User: The target is a transcription regulator PadR N-terminal domain-containing protein from Nocardia.

Target sequence: MATQRARRTPLALAVLSLLNERPMHPYEMQALIKDRHVGRVVRMRGGSVYDTVARLAASGLIEPVGTSRAGARPERTSYEITATGRGELDSLLDEYLAEPINEYPRFPAGLAHILNLAPERAAELLDRRAAALRAASAELTADLAAAKVAGIPEIVLIEGELQRELLDTELRWVARAARRIADGDLPWPT

Starting minibinder: MTFEELAADPEQRKRLKRVAKKSFHAIDFLEFQLKKEADSGGERSKQAKEDLKVLKKVKEELKK

Folding the sequences together gives this model.
């Protein structure tokens, strides 16, 4: 039971998805996964993919290719997904795409305690956040436009399109909140 | 505009690399489409082969 939770991570999803395309060595998986947004949010050491591969293999979701001896030089071993592994990939996608959960983001957590700041400081910090969001949205918009000019269809870029919408929505809210605090339209209780 | 022309612009090349690092499928999809055009035998086949050479260089740059 506890091992199922350890296997059901964004990194495990990425590994299963790659191996569903073709067998590969863990070093190739790591190269394809690095610098992903998930990897930047979760600090990943060079061994995180290897740990994930070991857990997936121990659970029968992936298996060695080419009849390597058990325990012999795992870093040189290609893996392939099993039928059970494909079922788990499908189950993870079903869950991740259909079932919203509380991911506990930091910004709402900070907002919940905003009264610990003077109104002027709160507005200043939200203005700083708006500037950062505006810059991030502009960069992502330009990046997505370049990909579309290159002929990459929108569905292939869909997670980026969602991220742009989220940045823009948060930007609108944050800029408006900062203005309302500064203008006295959101007064602190006395 | 061809991929060769797009990737010749340093700013567009940088943007494409950022997309490639954040999407497993973007560059693979583009490569698949270009290979399909290269194999078609039409006039775009020659340009698609040149685009594939440039795409290979871009992919090598991503490995840094």
């Amino acid at each position: 039971m506890a091992t199922q939770r350890a296997r059901r991570t964004p990194l495990a999803l990425a590994v299963l998805s790659l191996l569903n395309e073709r067998p590969m060595h863990p070093y190739e998986m790591q190269a394809l996964i690095k610098d992903r947004h998930v990897g930047r949010v979760v600090r990943m050491r060079g061994g995180s993919v290897y740990d994930t591969v070991a857990r997936l293999a121990a659970s029968g979701l992936i298996e060695p290719v080419g009849t390597s001896r058990a325990g012999a030089r795992p870093e040189r071993t290609s893996y392939e997904i099993t039928a059970t592994g494909r079922g788990e990939l499908d189950s993870l996608l079903d869950e991740y795409l259909a079932e919203p959960i509380n991911e506990y983001p930091r910004f709402p957590a900070g907002l919940a305690h905003i009264l610990n700041l003077a109104p002027e400081r709160a507005a200043e910090l939200l203005d700083r956040r708006a500037a950062a969001l505006r810059a991030a949205s502009a960069e992502l918009t330009a990046d997505l436009a370049a990909a579309k000019v290159a002929g990459i269809p929108e569905i292939v870029l869909i997670e980026g399109e969602l991220q742009r919408e989220l940045l823009d929505t948060e930007l609108r809210w944050v800029a408006r909140a900062a203005r309302r605090i500064a203008d006295g339209d959101l007064p602190w209780p006395t | 505009m061809t991929f060769e022309e797009l990737a010749a612009d340093p700013e567009q090349r940088k943007r494409l690399k950022r997309v490639a690092k954040k999407s497993f499928h973007a560059i693979d999809f583009l490569e698949f489409q270009l290979k399909k055009e290269a194999d078609s035998g039409g006039e775009r086949s020659k340009q698609a082969k040149e685009d594939l050479k440039v795409l290979k260089k871009v992919k090598e740059e991503l490995k840094k």

The structures and binding outcomes here are computed predictions, with no measurements behind them.

What does Val19Ile + Phe29Gln do to the binder?

Advisor: The modelled interaction gets much stronger, and this becomes the working design. Binder Phe29 lies against target Pro153 and Val156, whereas Gln29 hydrogen-bonds to target Ser17 and Glu21, polar partners that suit its amide. Ile19 stays on target Asp143 and trades Ala147 for Leu144. The whole binder also shifts, so neither mutation can take sole credit.

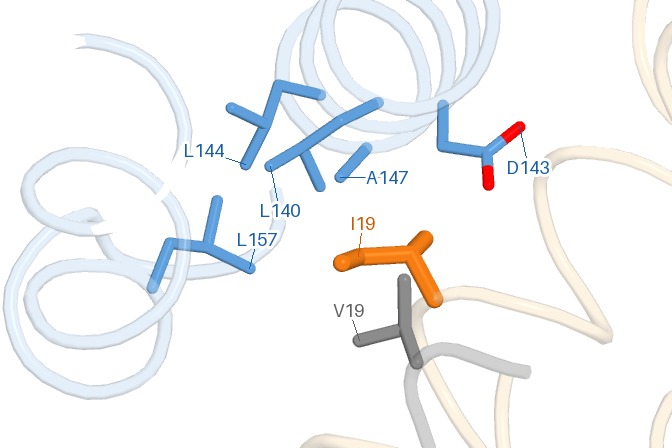
Val19Ile near target Asp143, Leu144 and Ala147, with the old side chain gray, the new one orange and target residues blue. Throughout, dashed lines are the polar contacts of just the one model drawn; the discussion ignores those that don't recur across predictions.

User: What about Leu16Glu + Leu30Arg?

Advisor: The predicted interaction is far weaker. In the working design, Leu16 rests on target Ala150, and Leu30 on target Pro153 and Val156. Charged side chains probably suit these nonpolar surfaces poorly, though the mutant has no reliable placement to inspect.

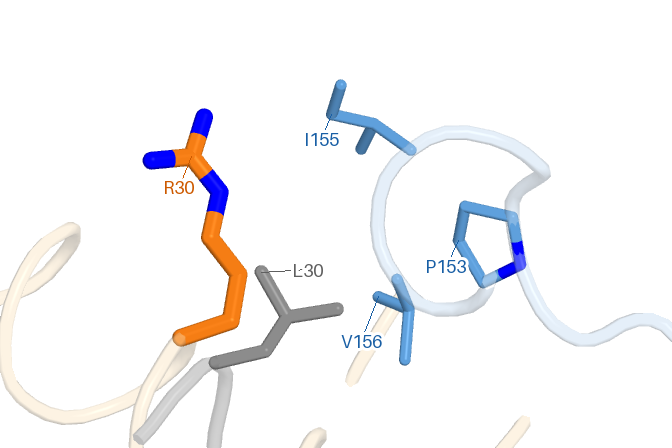
Leu30Arg beside target Pro153, Ile155 and Val156.

User: And Leu16Ile + Leu30Glu?

Advisor: Again the modelled interaction weakens greatly, and the binding geometry is uncertain. Binder position 16 stays hydrophobic this time, which points to charge at position 30 as a shared problem, although isoleucine's different branching could also matter.

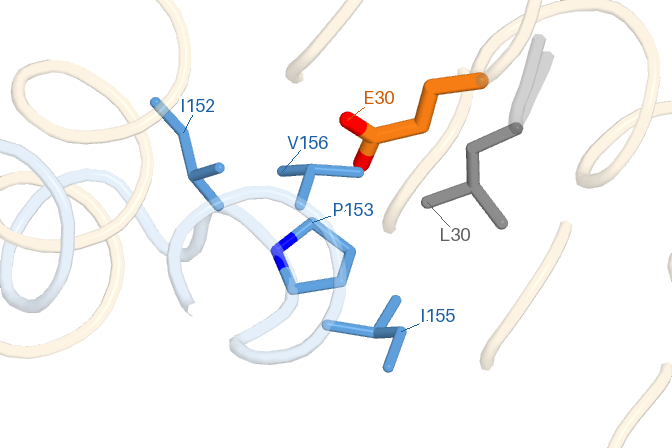
Leu30Glu laid onto the working design's pose, near target Pro153 and Val156.

User: How does His25Asp + Asp51Phe fare?

Advisor: It weakens the modelled interaction. Binder His25 touches target Leu18 and Val38, while Asp25 leaves them for a salt bridge with target Arg36. Phe51 meets target Pro153, as the aspartate does. The new ion pair may not repay the lost nonpolar contact, but either mutation could be responsible.

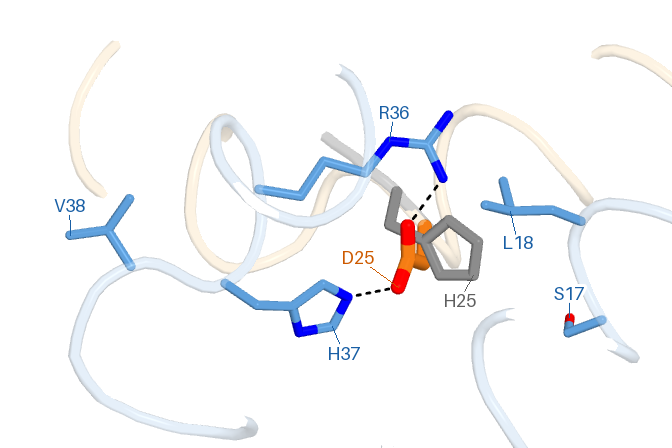
His25Asp with target Leu18, Arg36 and Val38.

User: What happens with Phe3Tyr + Val54Ile?

Advisor: The predicted interaction is about the same, so neither is kept. Either ring at binder position 3 sits on target Ala150, and position 54 moves its contact from target Gly151 to Ile152. These conservative mutations seem to offer similar packing.

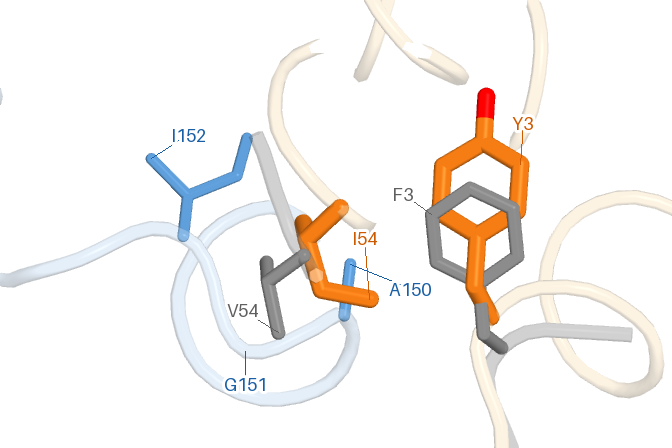
Val54Ile and Phe3Tyr around target Ala150, Gly151 and Ile152.

User: And Gln12Ile + Lys22Val?

Advisor: This design has a much weaker modelled interaction, with no dependable pose. In the working design, Gln12 only grazes target Ala146, while Lys22 lies along target Arg40. Valine lacks lysine's reach, and both replacements are beta-branched, which may unsettle the binder's second helix.

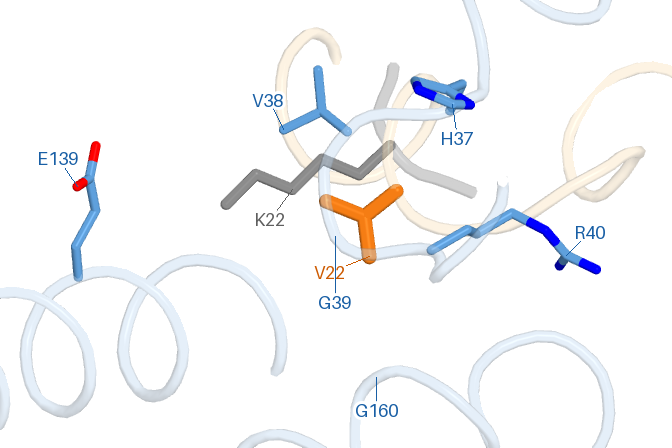
Lys22Val near target His37, Arg40 and Glu139.

User: What does Arg15Met + Val58Gly give?

Advisor: A far weaker predicted interaction. Binder Arg15 contacts target Ala142 and Asp143, and binder Val58 covers target Ile152. Methionine removes a positive charge near an acid, while glycine removes a hydrophobic side chain and tends to loosen helices. Either could explain why the mutant cannot be placed with confidence.

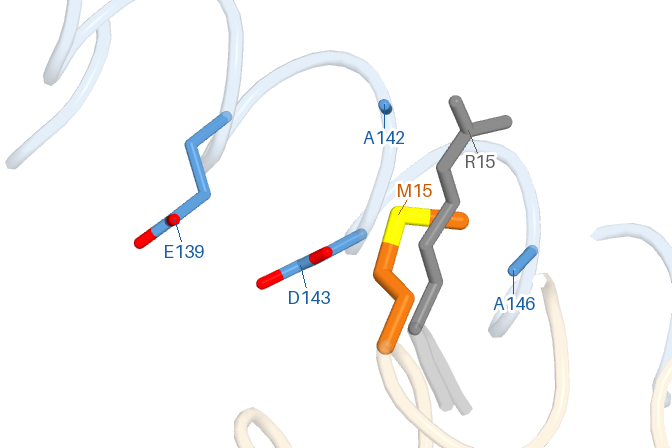
Arg15Met overlaid on the working design's pose, by target Ala142 and Asp143.

User: How about Phe3Gln + Gln29Leu?

Advisor: The modelled interaction gets much weaker. Binder Leu29 still touches target Glu21, but its side chain cannot make glutamine's hydrogen bonds to target Ser17 and Glu21. Gln3 exchanges ring packing on target Ala150 for a hydrogen bond to the target's Val149 backbone. Both losses plausibly contribute.

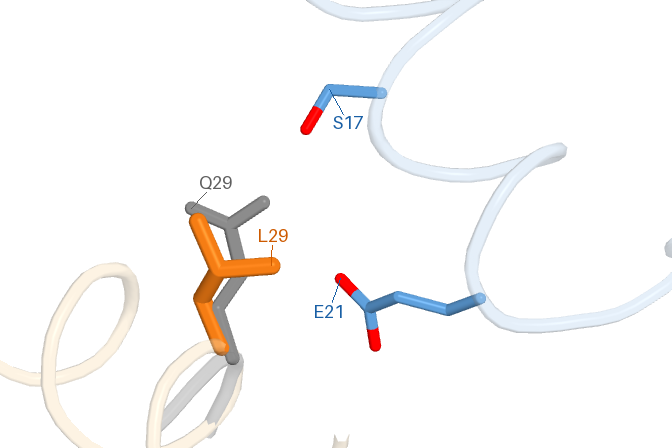
Gln29Leu with target Ser17 and Glu21.

User: And Arg18His + Gln29Lys?

Advisor: Here too the predicted interaction weakens sharply, leaving no trustworthy pose. Binder Arg18 forms salt bridges with target Glu139 and Asp143, which a shorter, mostly neutral histidine is unlikely to maintain. Lys29 might pair with target Glu21, but unlike glutamine its side chain cannot accept a hydrogen bond.

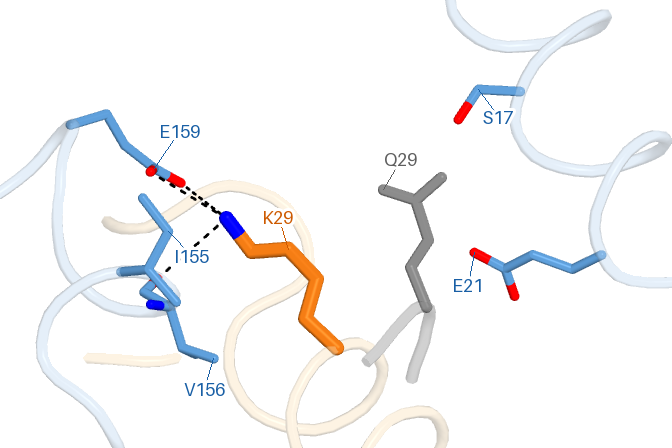
Gln29Lys near target Ser17, Glu21 and Glu159.

User: What comes of Gln29Phe + Val54Thr?

Advisor: The computed interaction is far weaker, and the binder's position is unclear. Restoring Phe29 removes the amide that bonds to target Ser17 and Glu21, and Thr54 introduces a hydroxyl where valine meets target Gly151. This fits a preference for Gln29 without isolating it.

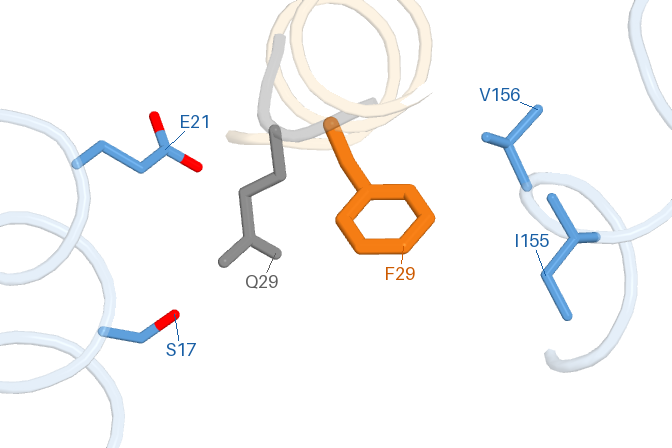
Gln29Phe superimposed on the working design's pose, near target Ser17, Glu21 and Val156.

User: What about Lys22Glu + Gln29Ser?

Advisor: Together they make the modelled interaction much weaker. Binder Ser29 keeps a hydrogen bond to target Glu21 but not Ser17, perhaps because it is too short. Position 22 moves from target Arg40 to His37, and its reversed charge may be unwelcome near target Glu139.

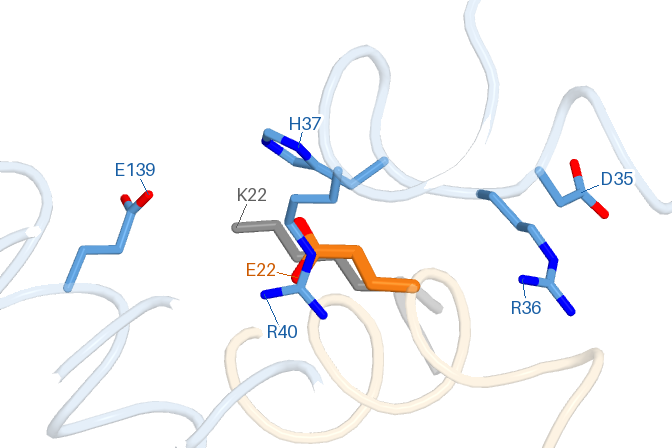
Lys22Glu among target His37, Arg40 and Glu139.

User: And Phe24Asp + Leu55Val?

Advisor: The predicted interaction gets weaker. Binder Asp24 stays against target Arg36 without forming a salt bridge, and Val55 loses leucine's faint touch on target Pro153. Binder His25 also comes off target Leu18. A small acid may cover the arginine less well than a broad ring does.

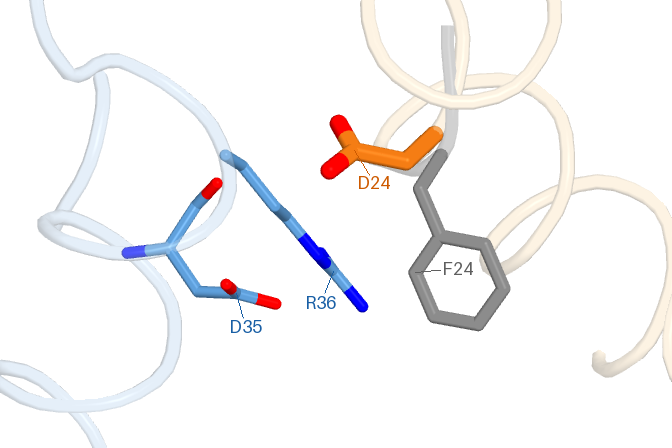
Phe24Asp beside target Asp35 and Arg36.

User: How does Lys22Arg + Lys57Arg do?

Advisor: The modelled interaction gets stronger, and both mutations join the working design. Binder Lys22 contacts only target Arg40. Arg22 also reaches target Leu140, Gly160 and Gln163 and makes a salt bridge with Glu159, apparently outweighing the like charge of Arg40. Neither residue at binder position 57 holds a lasting target contact, so Arg22 is the likelier cause, though it is not tried alone.

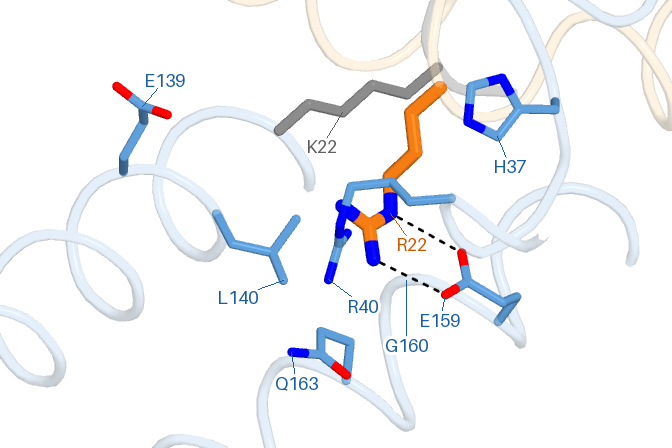
Lys22Arg with target Arg40, Leu140, Glu159 and Gln163.

User: What does Ala7Val + Phe24Met do?

Advisor: It strengthens the predicted interaction and becomes the working design. Binder Met24 keeps the ring's contact with target Arg36 but gives up Leu32, and position 7 has no consistent target contact before or after. Elsewhere, binder His25 gains a hydrogen bond to target Arg36, and binder Leu6 reaches target Ala150. The benefit may be indirect, and the contacts do not show which mutation supplies it.

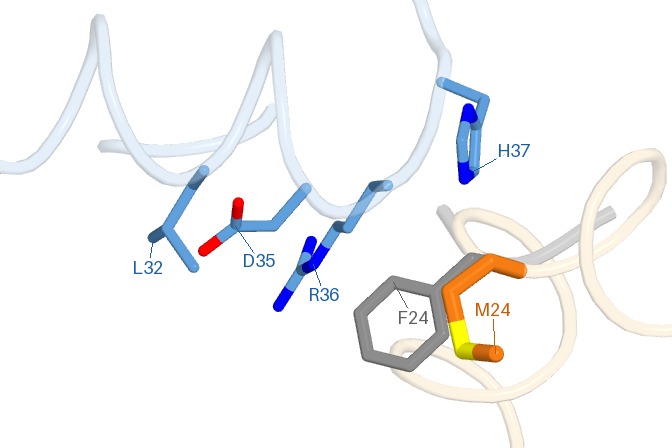
Phe24Met near target Leu32 and Arg36.

User: And Phe3Tyr + His25Trp?

Advisor: The modelled interaction is essentially unchanged, so the working design stays. Binder Trp25 adds packing on target Ala14, Leu18 and Ile33 but loses histidine's hydrogen bonds to target Arg36, and these effects may cancel. Tyr3 simply takes phenylalanine's place on target Ala150.

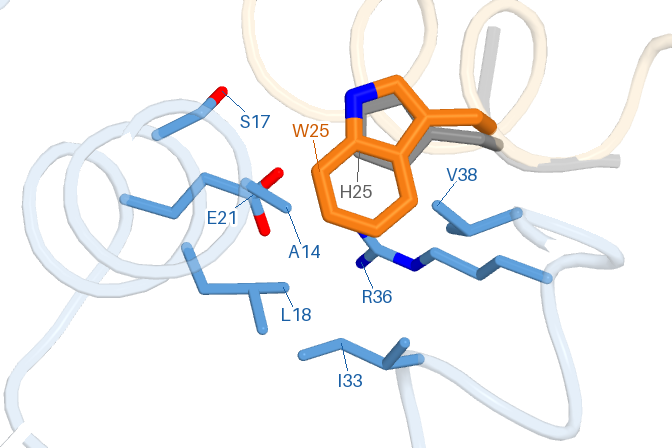
His25Trp among target Ala14, Leu18, Ile33, Arg36 and Val38.

User: Which design is best overall?

Advisor: The one carrying Ala7Val + Val19Ile + Lys22Arg + Phe24Met + Phe29Gln + Lys57Arg. Its modelled interaction is much stronger than the starting design's, and its interface is predicted with confidence.

Final sequence: MTFEELVADPEQRKRLKRIAKRSMHAIDQLEFQLKKEADSGGERSKQAKEDLKVLKRVKEELKK

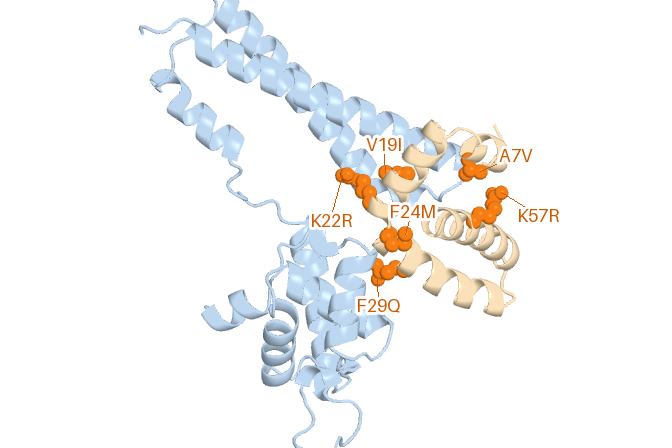
The final complex, with the target pale blue, the binder pale orange and side chains that differ from the start as orange spheres.

User: What does this target want from a binder?

Advisor: The predictions favor an interface carried by the binder's second helix, though paired mutations make each position's role an inference. Arginines suit the target's acids, with binder Arg18 at Glu139 and Asp143, and binder Arg22 at Glu159. Glutamine is favored at position 29, hydrogen-bonding to target Ser17. Around target Arg36, the binder offers flexible Met24, hydrogen-bonding His25 and a salt bridge from Asp28, with tryptophan also tolerated at 25.

Elsewhere the predictions mostly favor hydrophobic side chains: binder positions 3, 6 and 16 on target Ala150, position 19 on target Leu144 and Ala147, position 30 on target Pro153 and Val156, and positions 54 and 58 on target Ile152. They disfavor designs that put charge at binder position 30, place acids at 22, 24 or 25, replace Gln29, or shorten Arg15, Arg18 or Val58.